Mutating a minibinder against a Klebsiella SIS domain

The starting design is a 94-residue helical minibinder set against an SIS domain-containing protein from Klebsiella pneumoniae. Every structure and outcome here is computed, and none rests on a binding measurement.

Target (possibly one domain of the protein): SLERLYLVGSGDSYAIALMVEEYLNRCGTIQCRAVQSLAFLGIPVERFSATSLVVVISASGRPSPVLDALAHALTTKASVVGMTNSPGSPFANLSSHMLFTL

Starting binder: GERREDFAERMIDVFRRVGTGNPDSRVALRFFERDKEEFDGDAAVRYFEKLLEYAQALAELAAIQEDPEIREPLEILVPIFYEVAEELVDRNSS

Co-folded model of the target and the binder:
């Protein structure tokens, strides 16, 4: 079962991640960290396990920091989901578990 | 009402904790620190719409996942995103 959630993004996506983190700190049993794309690169691989989920969010799917964050997550044991509204972007091409917004 | 002010104060505290070195956090922080009567409804609507879009996307991906190790966490996240969206936008006019 899910124990740790990482919501990774920049801009509006990071603001949303912070809102979800705040909610889960008050109301949930899941440990949630909202993490900026660049800061995510500093989290060591061993912090992740099979009960970790990393959701990496990039509307355009093109900025370097979020691509690097997605690539970093994919080297870990965590389940990884990317969210973008740009099919065919470099971001969308890196993950088989990709969510698309309108 | 008092619920909107409490939510804004909680979010201000969250964004301050994240730090002043992130331009996106500072933009979001200024958004929540404005006087409630001067609160920019367009920004709140934008975040509300994104939360709903993310919740729907999570539900759609979960519906097609055969691997329960991926499906079940996504199913857990859906109601969380809806609850956060509801807290962001007060649906009661009291």
């Amino acid at each position: 079962s899910l124990e740790r959630l990482y919501l990774v993004g920049s801009g509006d996506s990071y603001a949303i991640a912070l809102m979800v983190e705040e909610y889960l700190n008050r109301c949930g049993t899941i440990q949630c960290r909202a993490v900026q794309s660049l800061a995510f690169l500093g989290i060591p691989v061993e912090r992740f396990s099979a009960t970790s989920l990393v959701v990496v969010i990039s509307a355009s799917g093109r900025p370097s920091p979020v691509l690097d964050a997605l690539a970093h997550a994919l080297t870990t044991k965590a389940s990884v989901v990317g969210m973008t509204n740009s099919p065919g972007s470099p971001f969308a091409n890196l993950s088989s578990h990709m969510l698309f917004t309108l | 009402g008092e619920r909107r002010e409490d939510f804004a104060e909680r979010m201000i505290d969250v964004f301050r904790r994240v730090g002043t070195g992130n331009p996106d956090s500072r933009v979001a922080l200024r958004f929540f620190e404005r006087d409630k009567e001067e609160f920019d409804g367009d920004a709140a609507v934008r975040y509300f719409e994104k939360l709903l879009e993310y919740a729907q996307a999570l539900a759609e991906l979960a519906a097609i996942q055969e691997d329960p190790e991926i499906r079940e966490p996504l199913e857990i996240l859906v109601p969380i995103f809806y609850e956060v969206a509801e807290e962001l936008v007060d649906r009661n006019s009291s």

The binder's third and fourth helices lie across a largely nonpolar surface, formed by target helix residues I16, M19, V20, Y23 and L24 and strand residues including V81, M83 and L99. Its first helix sits near target L18, M19 and E22. Salt bridges join binder R10, R46 and E87 to target E22, D12 and R26, respectively.

Each step mutates the reference, meaning the best design so far, and is compared with it. Mutations always name binder residues.

Step 1. What does F81V do? Prediction: the design binds much more weakly. In the reference, F81 on the fourth helix rests against target V20. The variant cannot be placed on the target reliably, so its contacts are unknown. Valine is also nonpolar but far smaller, and the phenyl ring may fill space that it cannot.

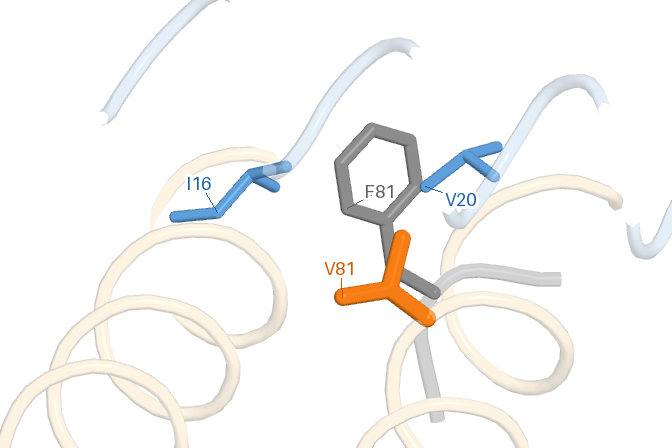
F81V near target I16 and V20, with the old side chain in gray, the new one in orange and target residues in blue. Dashes in these pictures mark polar contacts in a single prediction; the text counts only contacts that most of the models share.

Step 2. How does Y47R+L74K fare? Prediction: the modelled interaction gets far weaker, and no dependable pose emerges. Y47, on the third helix, hydrogen-bonds to target D12 and lies against A15, I16 and M19, while L74, on the fourth, meets target V81. Both mutations bring positive charge to mostly nonpolar surroundings, where shedding water is costly. Either or both could be responsible.

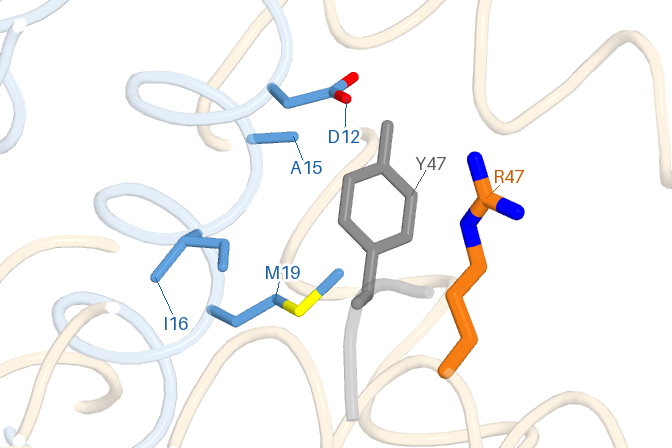
Y47R with target D12, A15, I16 and M19, the variant laid onto the earlier design's pose.

Step 3. What follows from F32L+L61T? Prediction: affinity falls, and the binder's placement becomes uncertain. In the reference, F32 on the second helix touches target M19, and L61 on the third touches target L99. Leucine has less surface than phenylalanine, and threonine is shorter and more polar than leucine. Poorer nonpolar contact is a plausible cause, though the two effects cannot be separated.

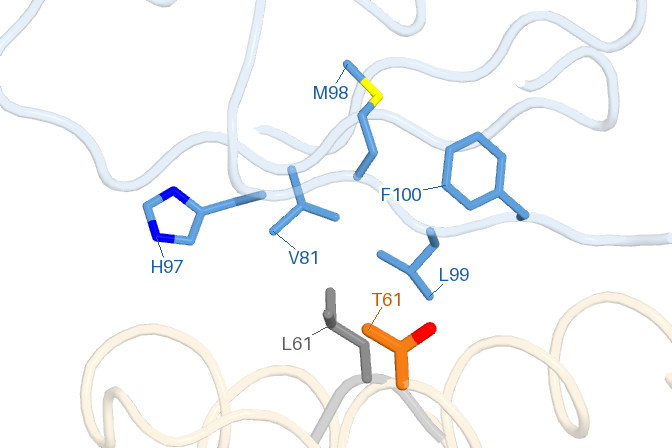
L61T beside target V81, H97, M98, L99 and F100.

Step 4. Does N22S change anything? Prediction: binding stays about the same. This binder loop position makes no lasting contact with the target as either asparagine or serine. Exchanging small polar side chains away from the interface seems to matter little, and the reference keeps N22.

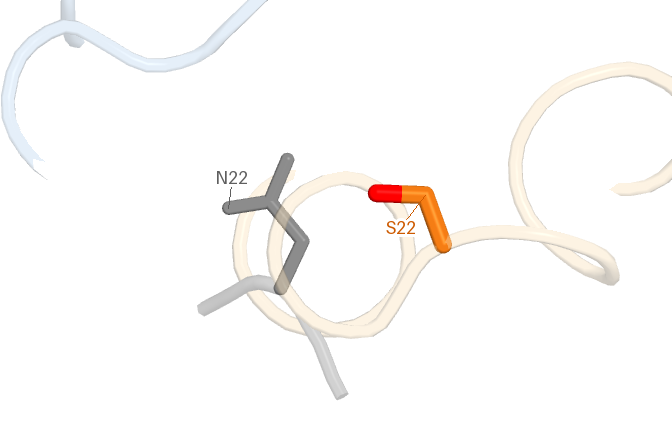
N22S, with the old binder laid onto the new pose and no target residue near enough to draw.

Step 5. What about R10W+V84G? Prediction: the pair strongly destabilizes the complex, leaving no trustworthy pose. R10, on the first helix, forms a salt bridge with target E22, although it also sits near the positive target R26. V84, on the fourth, nestles among target M19, V20 and Y23. Tryptophan cannot form the salt bridge, while glycine removes a side chain and tends to loosen helices. Either change could explain the loss.

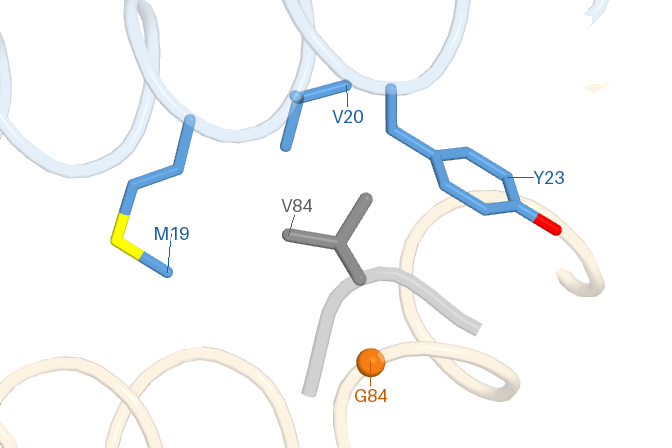
V84G among target M19, V20 and Y23.

Step 6. How does Y54F+E69L compare? Prediction: the design binds worse. On the third helix, F54 retains the tyrosine's contacts with target I16, I57, M83 and T101, but lacks the hydroxyl that hydrogen-bonds to target S13. On the fourth, E69 only grazes target S79, whereas L69 makes a backbone hydrogen bond to it. The missing hydroxyl may outweigh that gain, but neither mutation is tested alone.

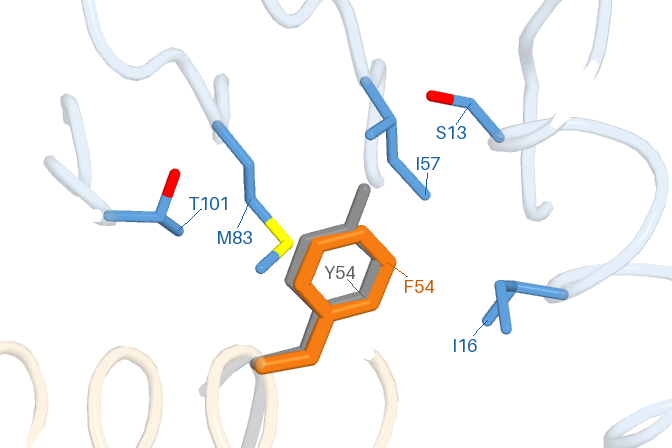
Y54F with target S13, I16, I57, M83 and T101.

Step 7. What comes of I70V+F81M? Prediction: affinity drops sharply, and the model cannot settle on a pose. Both positions are on the fourth helix, where I70 contacts target H97 and F81 contacts target V20. Valine is one carbon shorter than isoleucine, and methionine replaces a rigid ring with a flexible chain. Together with step 1, this suggests that position 81 prefers its ring, although I70V may contribute.

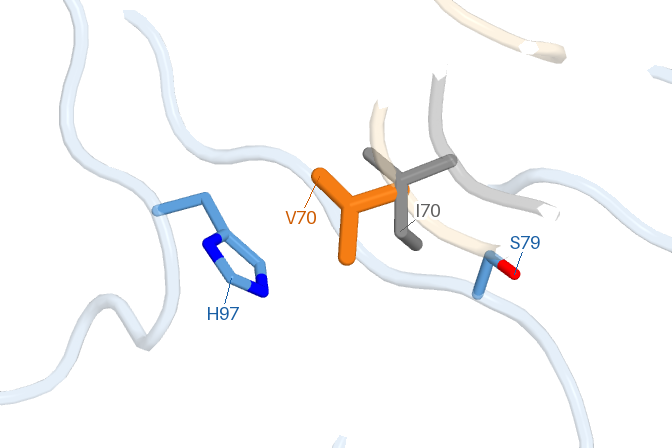
I70V next to target S79 and H97.

Step 8. What is the effect of I80F? Prediction: the design binds far worse. I80, on the fourth helix, fits against target Y23 and L24. With phenylalanine there is no reliable complex to inspect. A broad, flat ring may be too bulky for a site that accommodates a compact branched side chain.

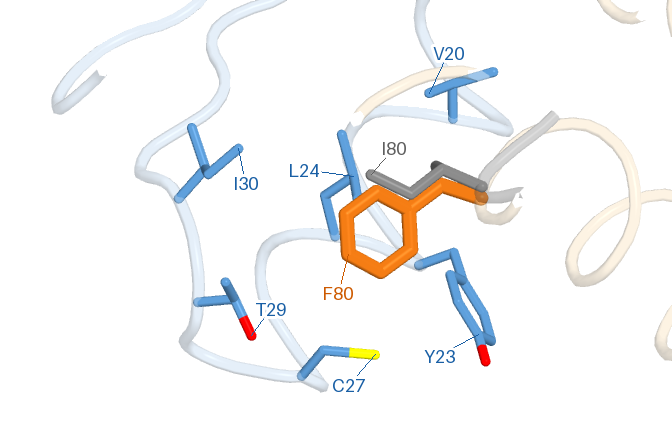
I80F amid target V20, Y23, L24, C27, T29 and I30.

Step 9. Where does Y47L+E69I lead? Prediction: affinity is essentially unchanged. L47 loses the hydrogen bond to target D12 but still touches D12, A15, I16 and M19. I69, like the glutamate, only brushes target S79. Elsewhere, binder K50 gains a salt bridge to target D12 and binder A57 meets target T101, which may compensate. Read alongside step 2, this suggests that nonpolar contact matters more at position 47 than the hydroxyl does. Neither mutation is kept.

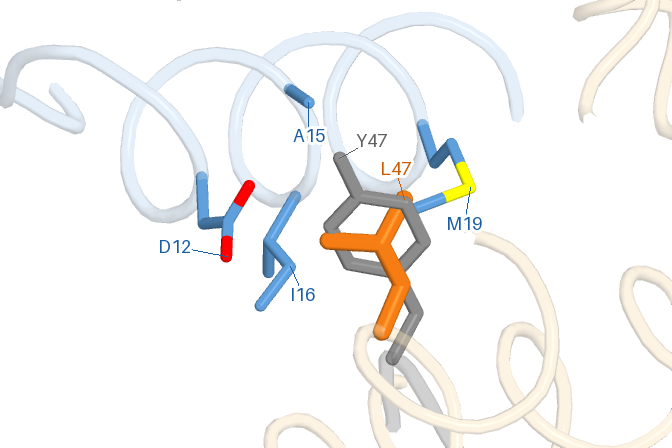
Y47L with target D12, A15, I16 and M19.

Step 10. What happens with L61I? Prediction: the design binds more tightly. This third-helix residue faces a target strand, and its contact moves from L99 to M98. Isoleucine has leucine's size and nonpolar character but branches closer to the backbone, which may suit the strand's surface. The threonine in step 3 branches there too, but is smaller and polar. L61I is carried into the new reference.

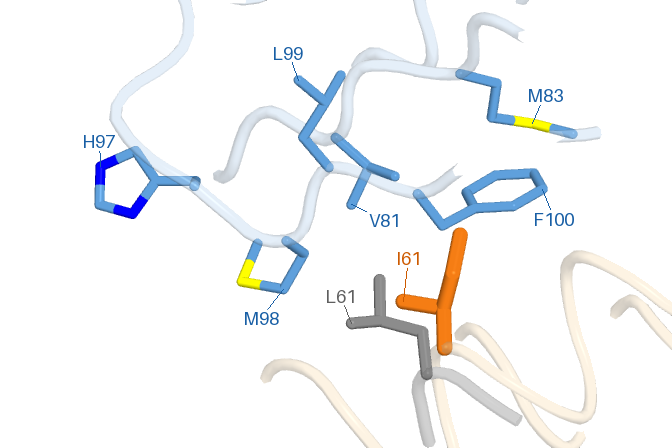
L61I beside target V81, M83, H97, M98, L99 and F100.

Step 11. What does V14W+F31Y do? Prediction: the modelled interaction gets much stronger. On the first helix, V14 touches only target E22. W14 lies against both M19 and E22, with hydrogen bonds to E22 and the M19 backbone. Tryptophan offers a broad face and a hydrogen-bond donor, a plausible match for this partly nonpolar, partly acidic patch. Position 31, on the second helix, has no consistent target contact before or after.

Nearby, binder F15 reaches target M19, and binder R17 lies along target E22 and forms a salt bridge with it. Binder Y47, K50 and L51 give up contacts with target M19, D12 and I16, respectively. The contacts point toward W14, but F31Y is never tested separately. Both join L61I in the reference.

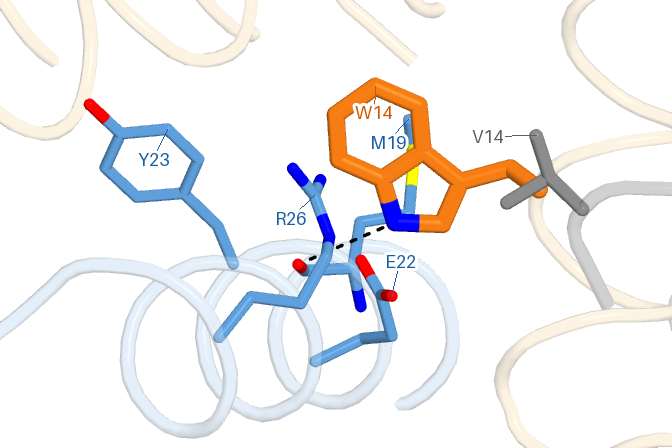
V14W with target M19, E22, Y23 and R26, the old binder laid onto the new pose.

Step 12. How does A57G+Q65A fare? Prediction: the design binds much more weakly. Binder A57, on the third helix, skims target L99, F100 and T101, while glycine skims only L99. Loop residue Q65, by now only lightly touching target H97, loses that contact as alanine. Farther off, W14 loses its hydrogen bond to the target M19 backbone, although binder Y54 regains one to target S13. The local losses look too small to explain the result, and glycine may also weaken the helix.

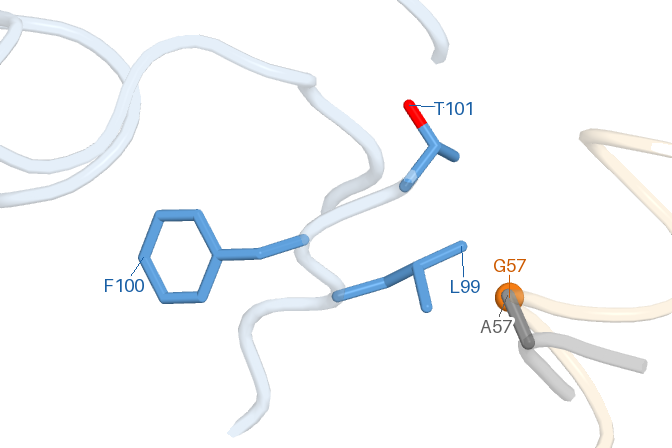
A57G facing target L99, F100 and T101.

Step 13. What follows from R17Y? Prediction: affinity falls steeply. R17, on the first helix, lies against target E22 and pairs with its charge, while tyrosine makes no lasting target contact. W14's hydrogen bond to the target M19 backbone also goes, as does the contact between binder D24 and target Y14. The salt bridge appears to be worth more than any repulsion between R17 and nearby target R26.

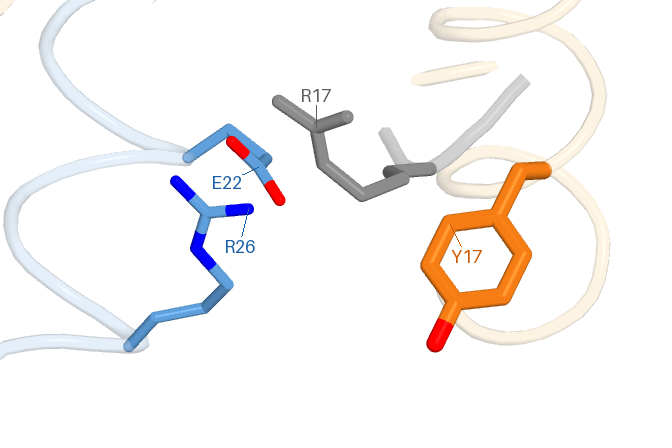
R17Y near target E22 and R26.

Step 14. What about V84I? Prediction: the design binds far worse. I84 touches the same target residues as valine, M19, V20 and Y23, and binder W14 even adds a contact with Y23. These contacts do not explain the drop. The site may have little room for another carbon, and since glycine also accompanies a large loss in step 5, valine may be close to the preferred size.

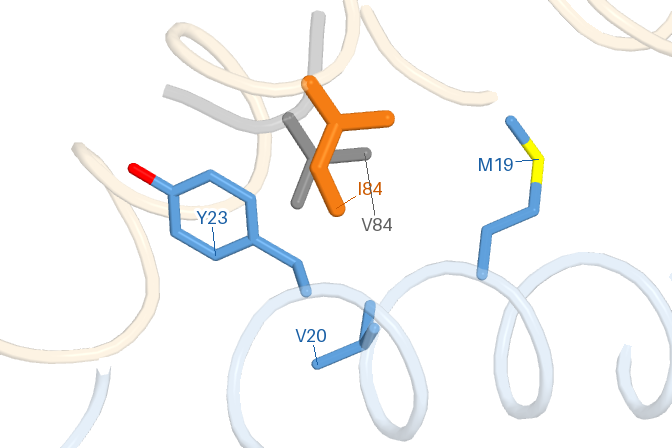
V84I among target M19, V20 and Y23.

Step 15. What is the effect of L29F? Prediction: it greatly destabilizes the complex. Neither side chain at this second-helix position makes regular contact with the target, yet the binder shifts. Binder M11 and W14 lose their hold on target M19, which binder Y31 and Y47 now touch. The larger ring may disturb how the binder's own helices fit together.

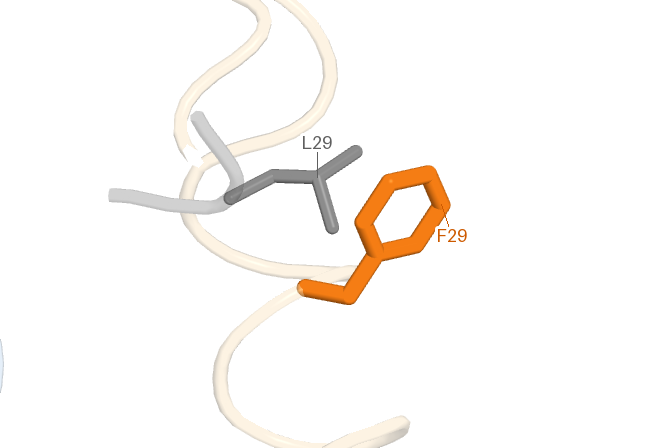
L29F, with no target residue close enough to draw.

Step 16. How does A57G+I64V compare? Prediction: the modelled interaction gets far weaker. As in step 12, G57 keeps only a faint contact with target L99, losing F100 and T101. Position 64, also on the third helix, stays clear of the target in both forms. The pose moves, and W14 loses its hydrogen bonds to target M19 and E22. Two large losses sharing A57G cast suspicion on the glycine, though it always comes with another mutation.

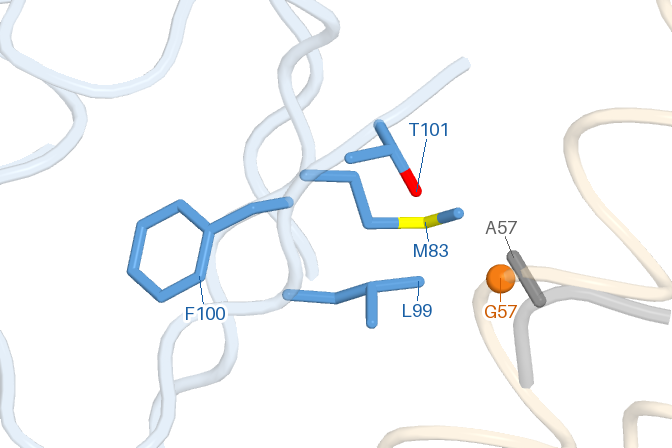
A57G with target M83, L99, F100 and T101.

Step 17. What does P23L do? Prediction: the design binds much more weakly. Position 23, on the second helix, has no stable target contact as proline or leucine. The binder nevertheless shifts, and W14 loses its contact with target M19 and both hydrogen bonds, while binder R46 and K50 settle against target D12. Proline restricts the backbone and may help hold the neighboring first helix in position.

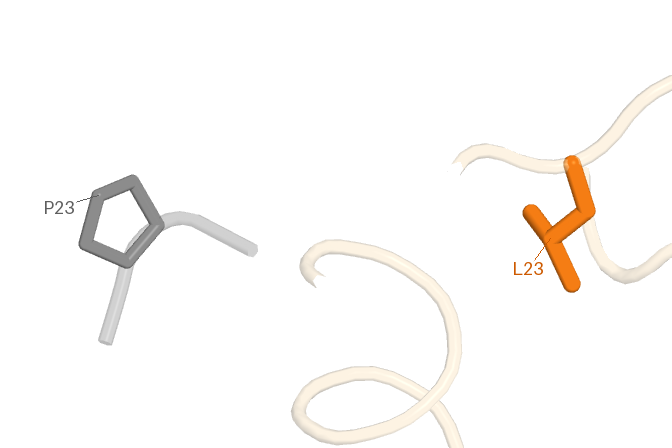
P23L, with the old binder laid onto the new pose and no target residue within drawing range.

The best design overall is the reference from step 11, carrying V14W+F31Y+L61I. It is predicted to bind much more tightly than the starting design, with a confidently modelled interface in which I61 rests against target L99.

Final binder: GERREDFAERMIDWFRRVGTGNPDSRVALRYFERDKEEFDGDAAVRYFEKLLEYAQALAEIAAIQEDPEIREPLEILVPIFYEVAEELVDRNSS

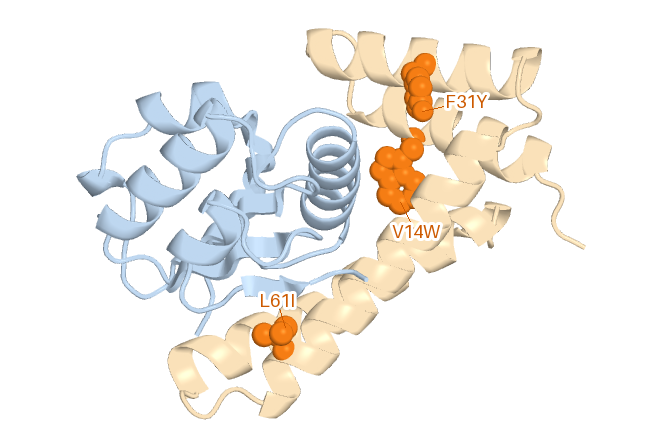
The whole final complex, with the target in pale blue, the binder in pale orange and the side chains that differ from the start as orange spheres.

The predictions favor closely fitted nonpolar side chains across the target's helix and strands. On the binder, that means I80 against target Y23 and L24, F81 against V20, V84 among M19, V20 and Y23, and I61 near M98 and L99. Less certain, because they come from paired mutations, are the preferences for tyrosine at binder position 54, nonpolar residues at 70 and 74, and tyrosine or leucine at 47. Around target M19 and E22, the predictions favor a large aromatic hydrogen-bond donor at binder position 14 and a positive side chain at 17.

They argue against shrinking F81, enlarging I80 or V84 and, more tentatively, putting charge on nonpolar patches or glycine in the contacting helices. They also favor keeping binder P23 and L29, which lie outside the interface but appear to maintain the pose that holds W14 against the target.